Reading a minibinder's interface with a cyanobacterial SRPBCC protein

The starting design is an 88-residue minibinder of four helices, modelled against both the strands and a helix of its target, an SRPBCC family protein from Cyanophyceae. Every structure and binding outcome here comes from computation, not experiment.

Target sequence: MLGTFQSSHLRIEVPATADQLREYLTQPAQLRQWLWPLQIQTTGDRLQVGDTFSSEFLWLKLEHRVELLTAERLVLVLRQAIEGWQEWSWGEGWVQSCIEGVTPLPLELGQTFLLWRLKSVLSETVAS

Starting binder: QGLYDQYEEWVEDNGLDPSLIKTNWRKFKKWYRAEHGLEVDDDDSDEYKVLDAEKDGPLIKAAKGFVAALAAGPAAFLAYARAWLASQ

Computed backbone of the complex, before any changes:
Amino acid sequence: MLGTFQSSHLRIEVPATADQLREYLTQPAQLRQWLWPLQIQTTGDRLQVGDTFSSEFLWLKLEHRVELLTAERLVLVLRQAIEGWQEWSWGEGWVQSCIEGVTPLPLELGQTFLLWRLKSVLSETVAS
Amino acid sequence: QGLYDQYEEWVEDNGLDPSLIKTNWRKFKKWYRAEHGLEVDDDDSDEYKVLDAEKDGPLIKAAKGFVAALAAGPAAFLAYARAWLASQ
Repeated sequence: MLGTFQSSHLRIEVPATADQLREYLTQPAQLRQWLWPLQIQTTGDRLQVGDTFSSEFLWLKLEHRVELLTAERLVLVLRQAIEGWQEWSWGEGWVQSCIEGVTPLPLELGQTFLLWRLKSVLSETVAS
Repeated sequence: QGLYDQYEEWVEDNGLDPSLIKTNWRKFKKWYRAEHGLEVDDDDSDEYKVLDAEKDGPLIKAAKGFVAALAAGPAAFLAYARAWLASQ
């Protein structure tokens, strides 16, 4: 495996309810709104435990498996571009993500970009 | 062998309850870091950095640069990634 072990734990305040965050983290239609530039390949309307899906950007591919899903937490097993583990947890007005694993990617930078995208999208969506 | 496969084997080898994911993952992280000579000094490394989009300007700028490097191709990506990781 190429890469080094990295660990990044980031939390961000967002103008969204816990229910909105659950939708944006577990429903592929909503995921696609903020996971740009990643493309998501999935077959269902809602993630379920045991589901696998991939996200891709150009020459990068990241496979996910849903290990745990509750009203306030999502745990994913990651393969390929990152070999590791990602936890999401959220509540009223906040969301946080922990990514840990072996990867050549600058893990914190990717995480920062995507969290910032999520906040931007939710800020626009709350007004509607 | 990927990290998740190692984790599953480690959980089984240690007779742990596989439904205790968060607890098992914390124990596995400590074991893995020790086995590979990585930092293992703090077993509560689950503290989260609060990202302030307006006050974390340098980090956000670097994250945007990383996405731009990705779009430019594998060579630009690797150069950017190496430079960022070396600066950490």

The binder's first two helices lie against the target's strands, meeting Phe5, Trp85 and the charged Arg65, Arg79 and Glu100. A long binder loop then pairs, backbone to backbone, with target His9 and Arg11. The third helix covers a hydrophobic face formed by target Leu109, Thr112, Phe113 and Trp116, and the fourth rests on the target's loops at Trp59 and Pro106. Each round makes one or two substitutions in the parent sequence, meaning the best binder so far, and is judged against it.

1. Should a variant with p.Leu3Ile and p.Lys64Phe bind worse than the starting design? No, it is predicted to bind better, and it becomes the parent sequence. In the third helix, Lys64 lies against target Phe113, whereas Phe64 reaches Trp116 as well. In the first helix, Ile3 has no stable partner, giving up the contacts of Leu3 with target Glu83, Gly84 and Gly101. An aromatic ring on an aromatic patch is a plausible source of the gain, but neither substitution is tested alone.

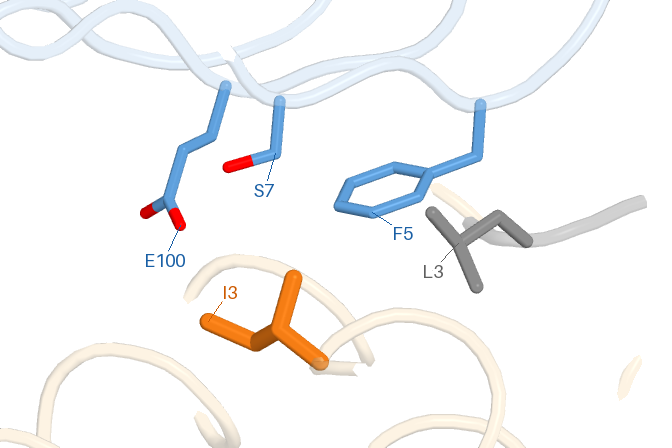
The p.Leu3Ile site, with the old side chain in gray, the new one in orange, and target Phe5, Ser7 and Glu100 in blue. These views use one predicted model apiece and draw its polar contacts as dashes; the text goes by what most predictions agree on, which may be fewer bonds.

2. Is the p.Glu39Gln variant at least as good as the parent sequence? Yes, its predicted binding is about equal, though a tie leaves the parent in place. Neither side chain at this loop position makes lasting contact with the target, which probably explains why removing the charge matters little.

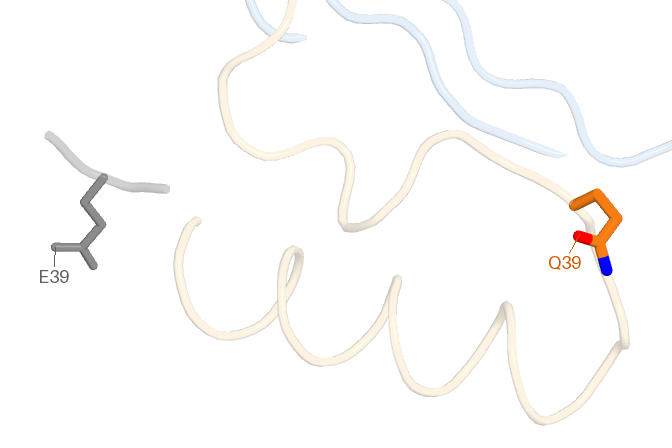
The p.Glu39Gln site, with no target residue near enough to draw.

3. Up, down or flat: where do p.Pro74Phe and p.Gln88Tyr take binding? Down, in the prediction, so both are dropped. Pro74 in the fourth helix rests on target Trp59, and Phe74 adds Leu58. At the binder's end, Gln88 grazes target Glu108, while Tyr88 finds no regular partner. Binder Phe77 also loses target Trp59, so replacing the compact proline may disturb the packing nearby, although the two effects cannot be separated.

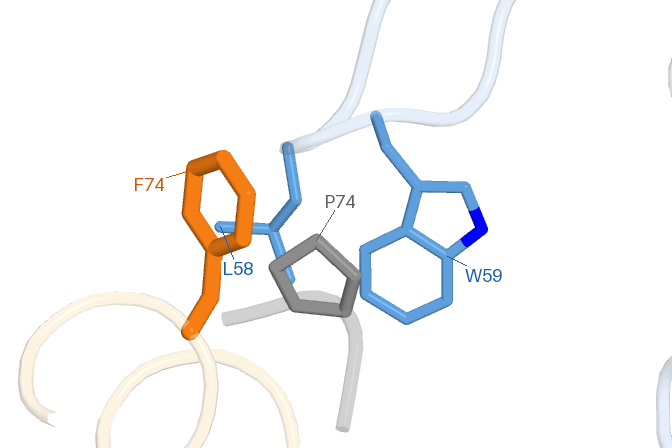
The p.Pro74Phe site beside target Leu58 and Trp59.

4. Is binding diminished by p.Glu47Thr with p.Leu51Asp? No, it is modelled as about the same, and the parent sequence stays. Both lie in the long loop, where position 47 only brushes target His9 either way. Asp51 loses the leucine's packing on target Ile12, Thr112 and Trp116 but keeps its backbone hydrogen bond to Arg11. That pairing may matter more than the side chain, or a regained salt bridge from binder Asp5 to target Arg79 may compensate.

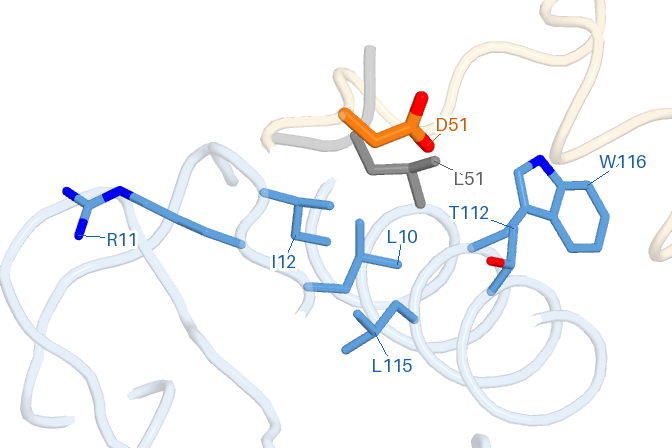
The p.Leu51Asp site among target residues including Arg11, Ile12, Thr112 and Trp116.

5. Does p.Trp84Ile damage the interface? Yes, binding is expected to suffer, and Trp84 is retained. From the fourth helix, the tryptophan spans target Pro106 and Leu109, while isoleucine reaches only Leu109. Binder Tyr80 and Ala81 lose their contacts with the same patch. The broad indole ring seems to cover a surface that a smaller, branched side chain cannot.

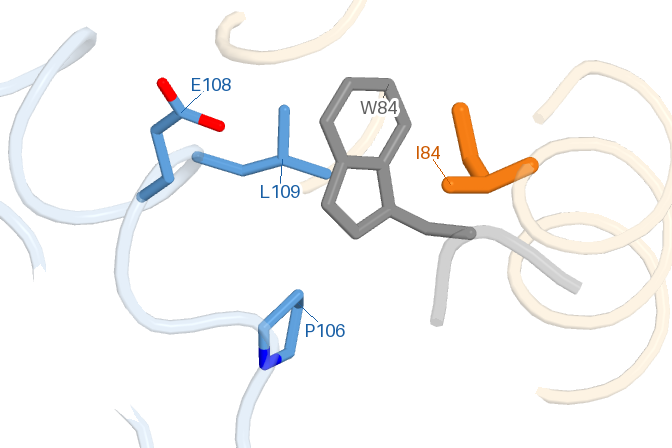
The p.Trp84Ile site with target Pro106, Glu108 and Leu109.

6. Should we expect p.Lys29Leu to bind worse than the parent sequence? No, it is predicted to bind about as well, and it is not carried forward. This second-helix position trades contact with target Trp85 for contact with Phe5. Exchanging one aromatic neighbour for another may leave the balance unchanged.

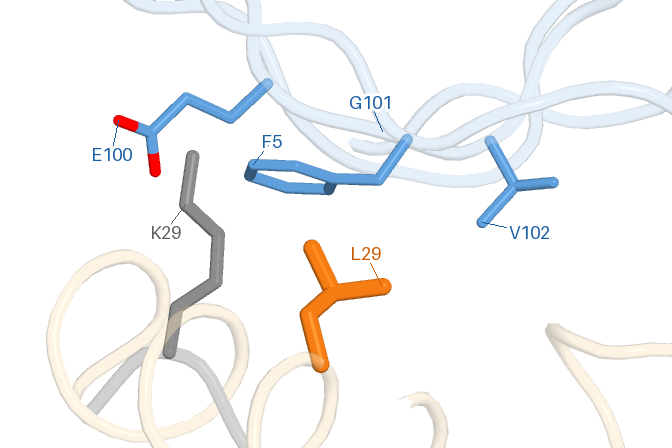
The p.Lys29Leu site near target Phe5, Glu100, Gly101 and Val102.

7. With the parent sequence as the bar, does p.Tyr80Met clear it? Yes, it surpasses the parent in predicted binding and replaces it. Tyr80 in the fourth helix touches target Leu109, whereas Met80 has no persistent target contact. However, binder Phe77 now reaches target Pro106, and binder Leu78 reaches target Pro104. The benefit may be indirect, with flexible methionine letting the helix settle against this proline-rich loop.

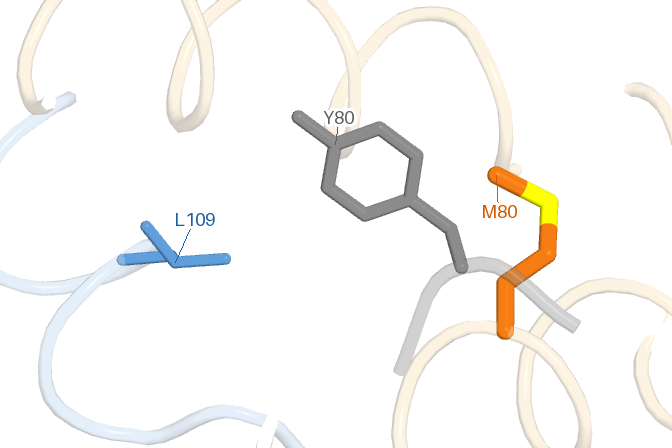
The p.Tyr80Met site with target Leu109.

8. Does binding go up, go down or stay flat with p.Ala71Ile and p.Ala81Ile? Computed binding goes far down, and both alanines stay. In the third helix, Ala71 skims target Leu58, while Ile71 meets Trp36 and Phe57. In the fourth, Ala81 sits on target Pro106, but Ile81 loses that contact, and the contacts gained in the previous round vanish too. Extra bulk may push this helix off the target's loop, though either substitution could contribute.

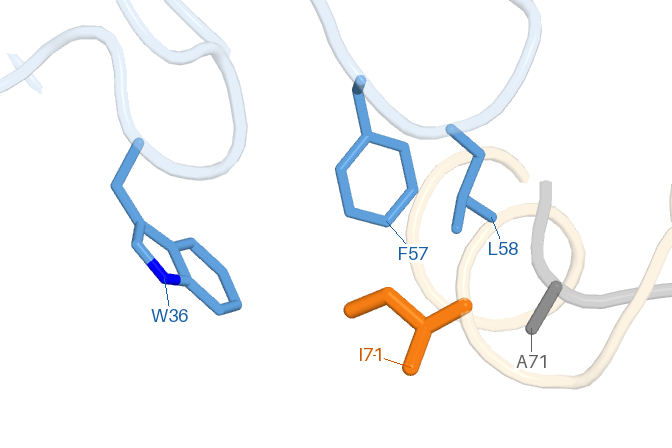
The p.Ala71Ile site beside target Trp36, Phe57 and Leu58.

9. Does p.Leu70Ile diminish binding? No, predicted binding is essentially undiminished, and the parent sequence is kept. Both side chains at this third-helix position lie against target Phe57 and Trp59, with a backbone hydrogen bond to the latter. Isoleucine exchanges target Leu60 for Leu58, suggesting that this hydrophobic patch accepts either shape.

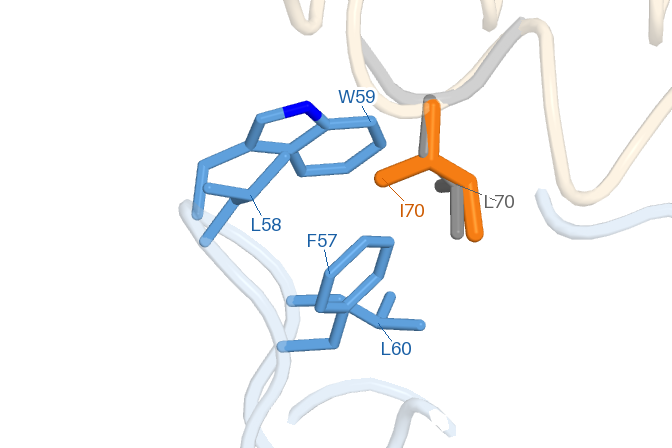
The p.Leu70Ile site with target Phe57, Leu58, Trp59 and Leu60.

10. Would p.Leu85Phe harm the interface? Yes, modelled binding weakens, so Leu85 remains. Either residue touches target Gln6 and Pro106 from the fourth helix. With phenylalanine, though, binder Leu78 loses target Pro104 and binder Ala81 loses target Pro106. The larger ring may keep its own contacts at its neighbours' expense.

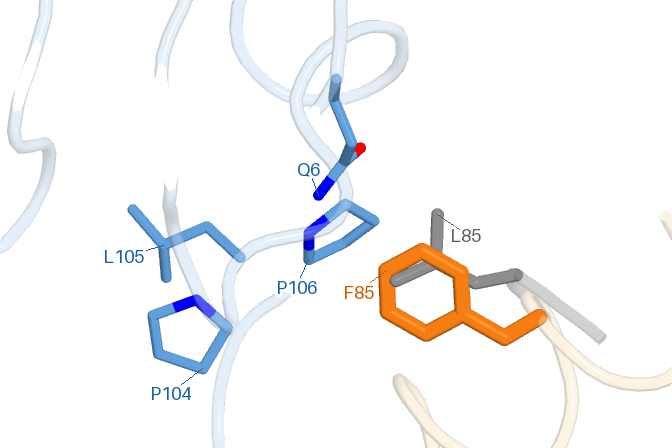
The p.Leu85Phe site near target Gln6, Pro104, Leu105 and Pro106.

11. Should the p.Gly73Ile variant bind worse than its parent? Yes, it is predicted to be far worse and is set aside. Position 73, in the turn before the fourth helix, makes only glancing contact with target Trp59 before and after. Nearby, binder Val67, Leu70 and Phe77 lose target Pro37, Leu60 and Trp59, respectively. Glycine allows backbone angles that isoleucine resists, so the turn may be distorted.

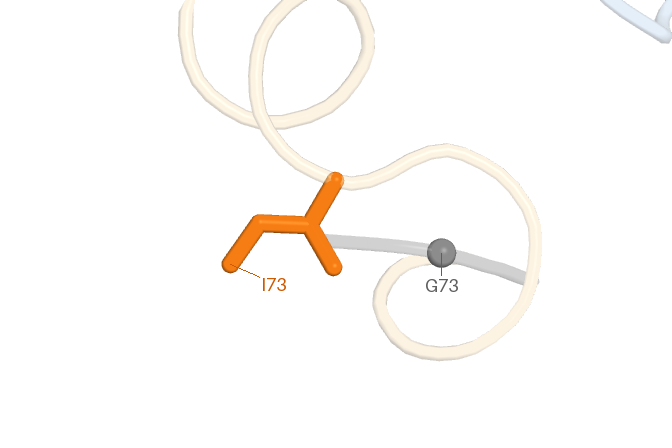
The p.Gly73Ile site, with no target residue within drawing range.

12. Does p.Gly73Ser at least match the parent sequence? No, its predicted binding falls short, and Gly73 stays. Serine, like glycine, hardly meets target Trp59, but binder Leu78 loses target Pro104 and binder Ile3 loses target Phe5. A penalty for serine and a larger one for isoleucine fit a turn that needs glycine's flexibility or small size.

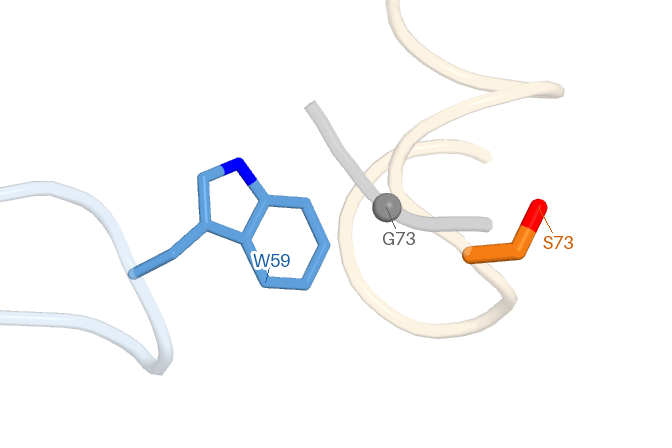
The p.Gly73Ser site beside target Trp59.

13. Up, down or flat: what does p.Lys29Met do to binding? The prediction is flat, leaving the parent sequence unchanged. In this parent, Lys29 touches target Trp85 and forms a salt bridge with Glu100. Methionine gives up both for target Phe5, and the binder shifts its pose. Together with the leucine result, this suggests that a positive charge is dispensable here.

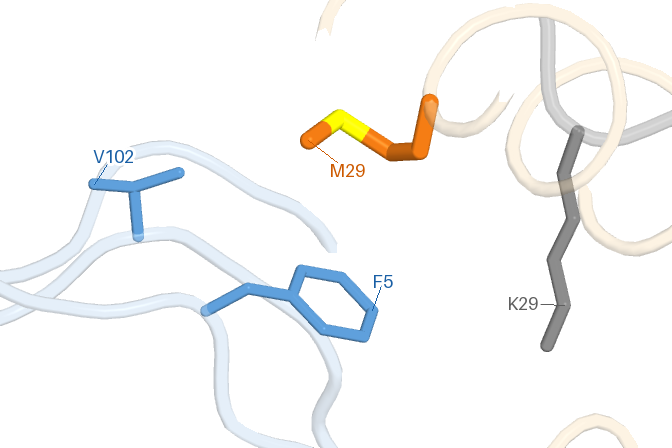
The p.Lys29Met site with target Phe5 and Val102.

14. Is binding reduced in the p.Arg33Lys variant? No, it is predicted to be greatly enhanced, and this becomes the parent sequence. Arg33 in the second helix only grazes target Trp85 in the outgoing parent, while Lys33 lies against Phe5. Binder Ile3 gains a backbone hydrogen bond to target Glu83 and contact with Val102, and binder Tyr4 gains target Val77. Since the charge is unchanged, the slimmer side chain may help the first two helices seat better.

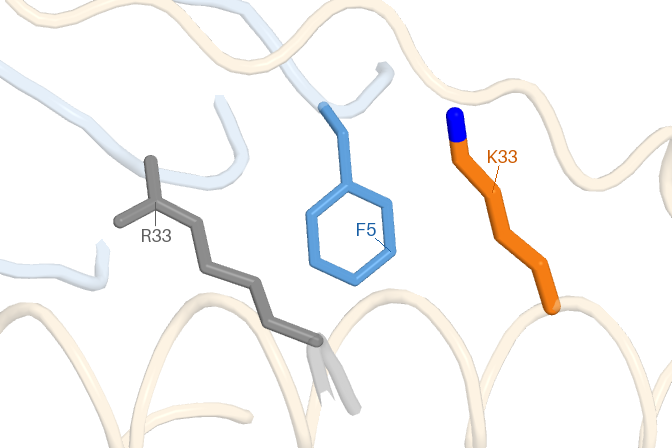
The p.Arg33Lys site with target Phe5.

15. Do p.Glu8Phe and p.Leu70Asp damage the interface? Yes, binding is expected to suffer badly, and neither is kept. Glu8 in the first helix forms salt bridges with target Arg65 and Arg79, both lost with phenylalanine. Asp70 still touches target Trp59 but loses the leucine's hydrogen bond to it, along with the packing on Phe57 and Leu60. Removing paired charges and placing a charge on a hydrophobic patch could each be costly, and this round cannot divide the blame.

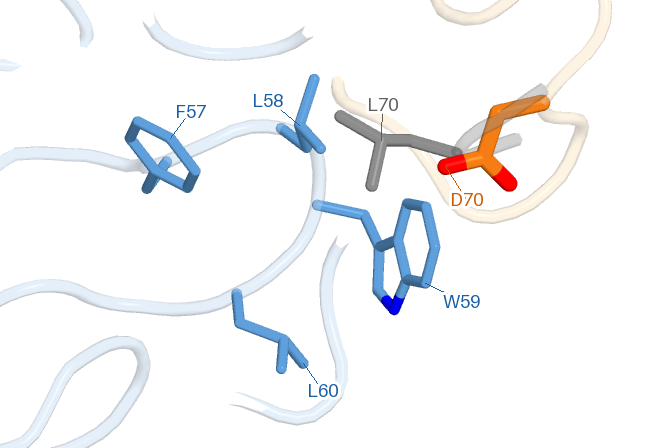
The p.Leu70Asp site with target Phe57, Leu58, Trp59 and Leu60.

16. Should p.Leu59Gly bind worse than the parent sequence? Yes, the prediction is worse, so the leucine stays. From the third helix, Leu59 lies across target Glu108, Leu109 and Thr112, whereas glycine scarcely reaches the latter two. Lost packing is the likely cause, and glycine may also loosen the helix.

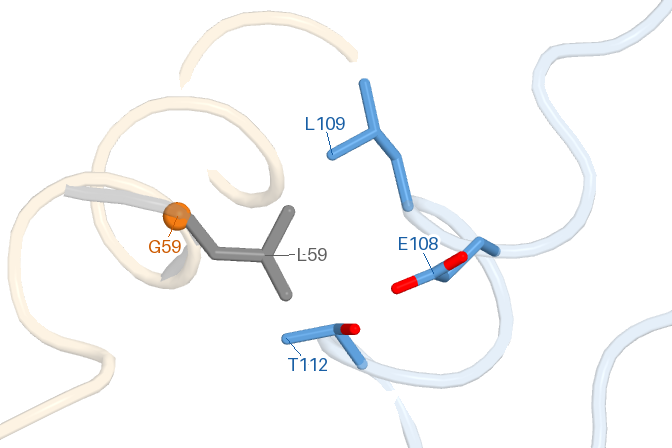
The p.Leu59Gly site near target Glu108, Leu109 and Thr112.

The best design overall is that of round 14, carrying p.Leu3Ile, p.Arg33Lys, p.Lys64Phe and p.Tyr80Met. It is predicted to bind far better than the start, and its interface is modelled with confidence.

Final binder: QGIYDQYEEWVEDNGLDPSLIKTNWRKFKKWYKAEHGLEVDDDDSDEYKVLDAEKDGPLIKAAFGFVAALAAGPAAFLAMARAWLASQ

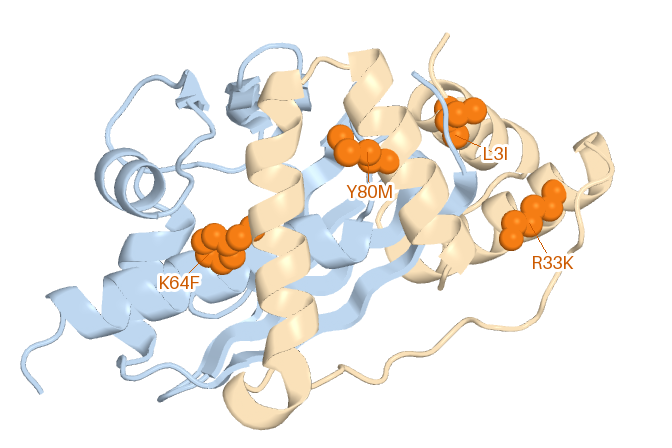
The whole final complex, with the target in pale blue, the binder in pale orange and the side chains that differ from the start as orange spheres.

Against this target, the predictions favor broad hydrophobic coverage of its helix and neighbouring loops. Binder Leu59 and the large ring of Trp84 cover the area around target Leu109, and either leucine or isoleucine at binder position 70 suits target Phe57 and Trp59. The best design also sets Phe64 against target Phe113 and Trp116, though that substitution is tested only as part of a pair.

Along the strands, the favored design places Lys33 on target Phe5, offers acidic Asp5 and Glu8 to the target's arginines, and pairs the backbone of positions 49 and 51 with the target's His9 to Arg11 stretch. Binder positions 29 and 39 tolerate the replacements tried.

The predictions also favor a close fit of the fourth helix, with glycine at binder position 73 and methionine over tyrosine at 80. They argue against replacing Gly73, shrinking Leu59 or Trp84, and enlarging Leu85. On the less certain evidence of paired substitutions, they also discourage added bulk at binder positions 71, 74 and 81, a negative charge at 70, and loss of the acid at 8.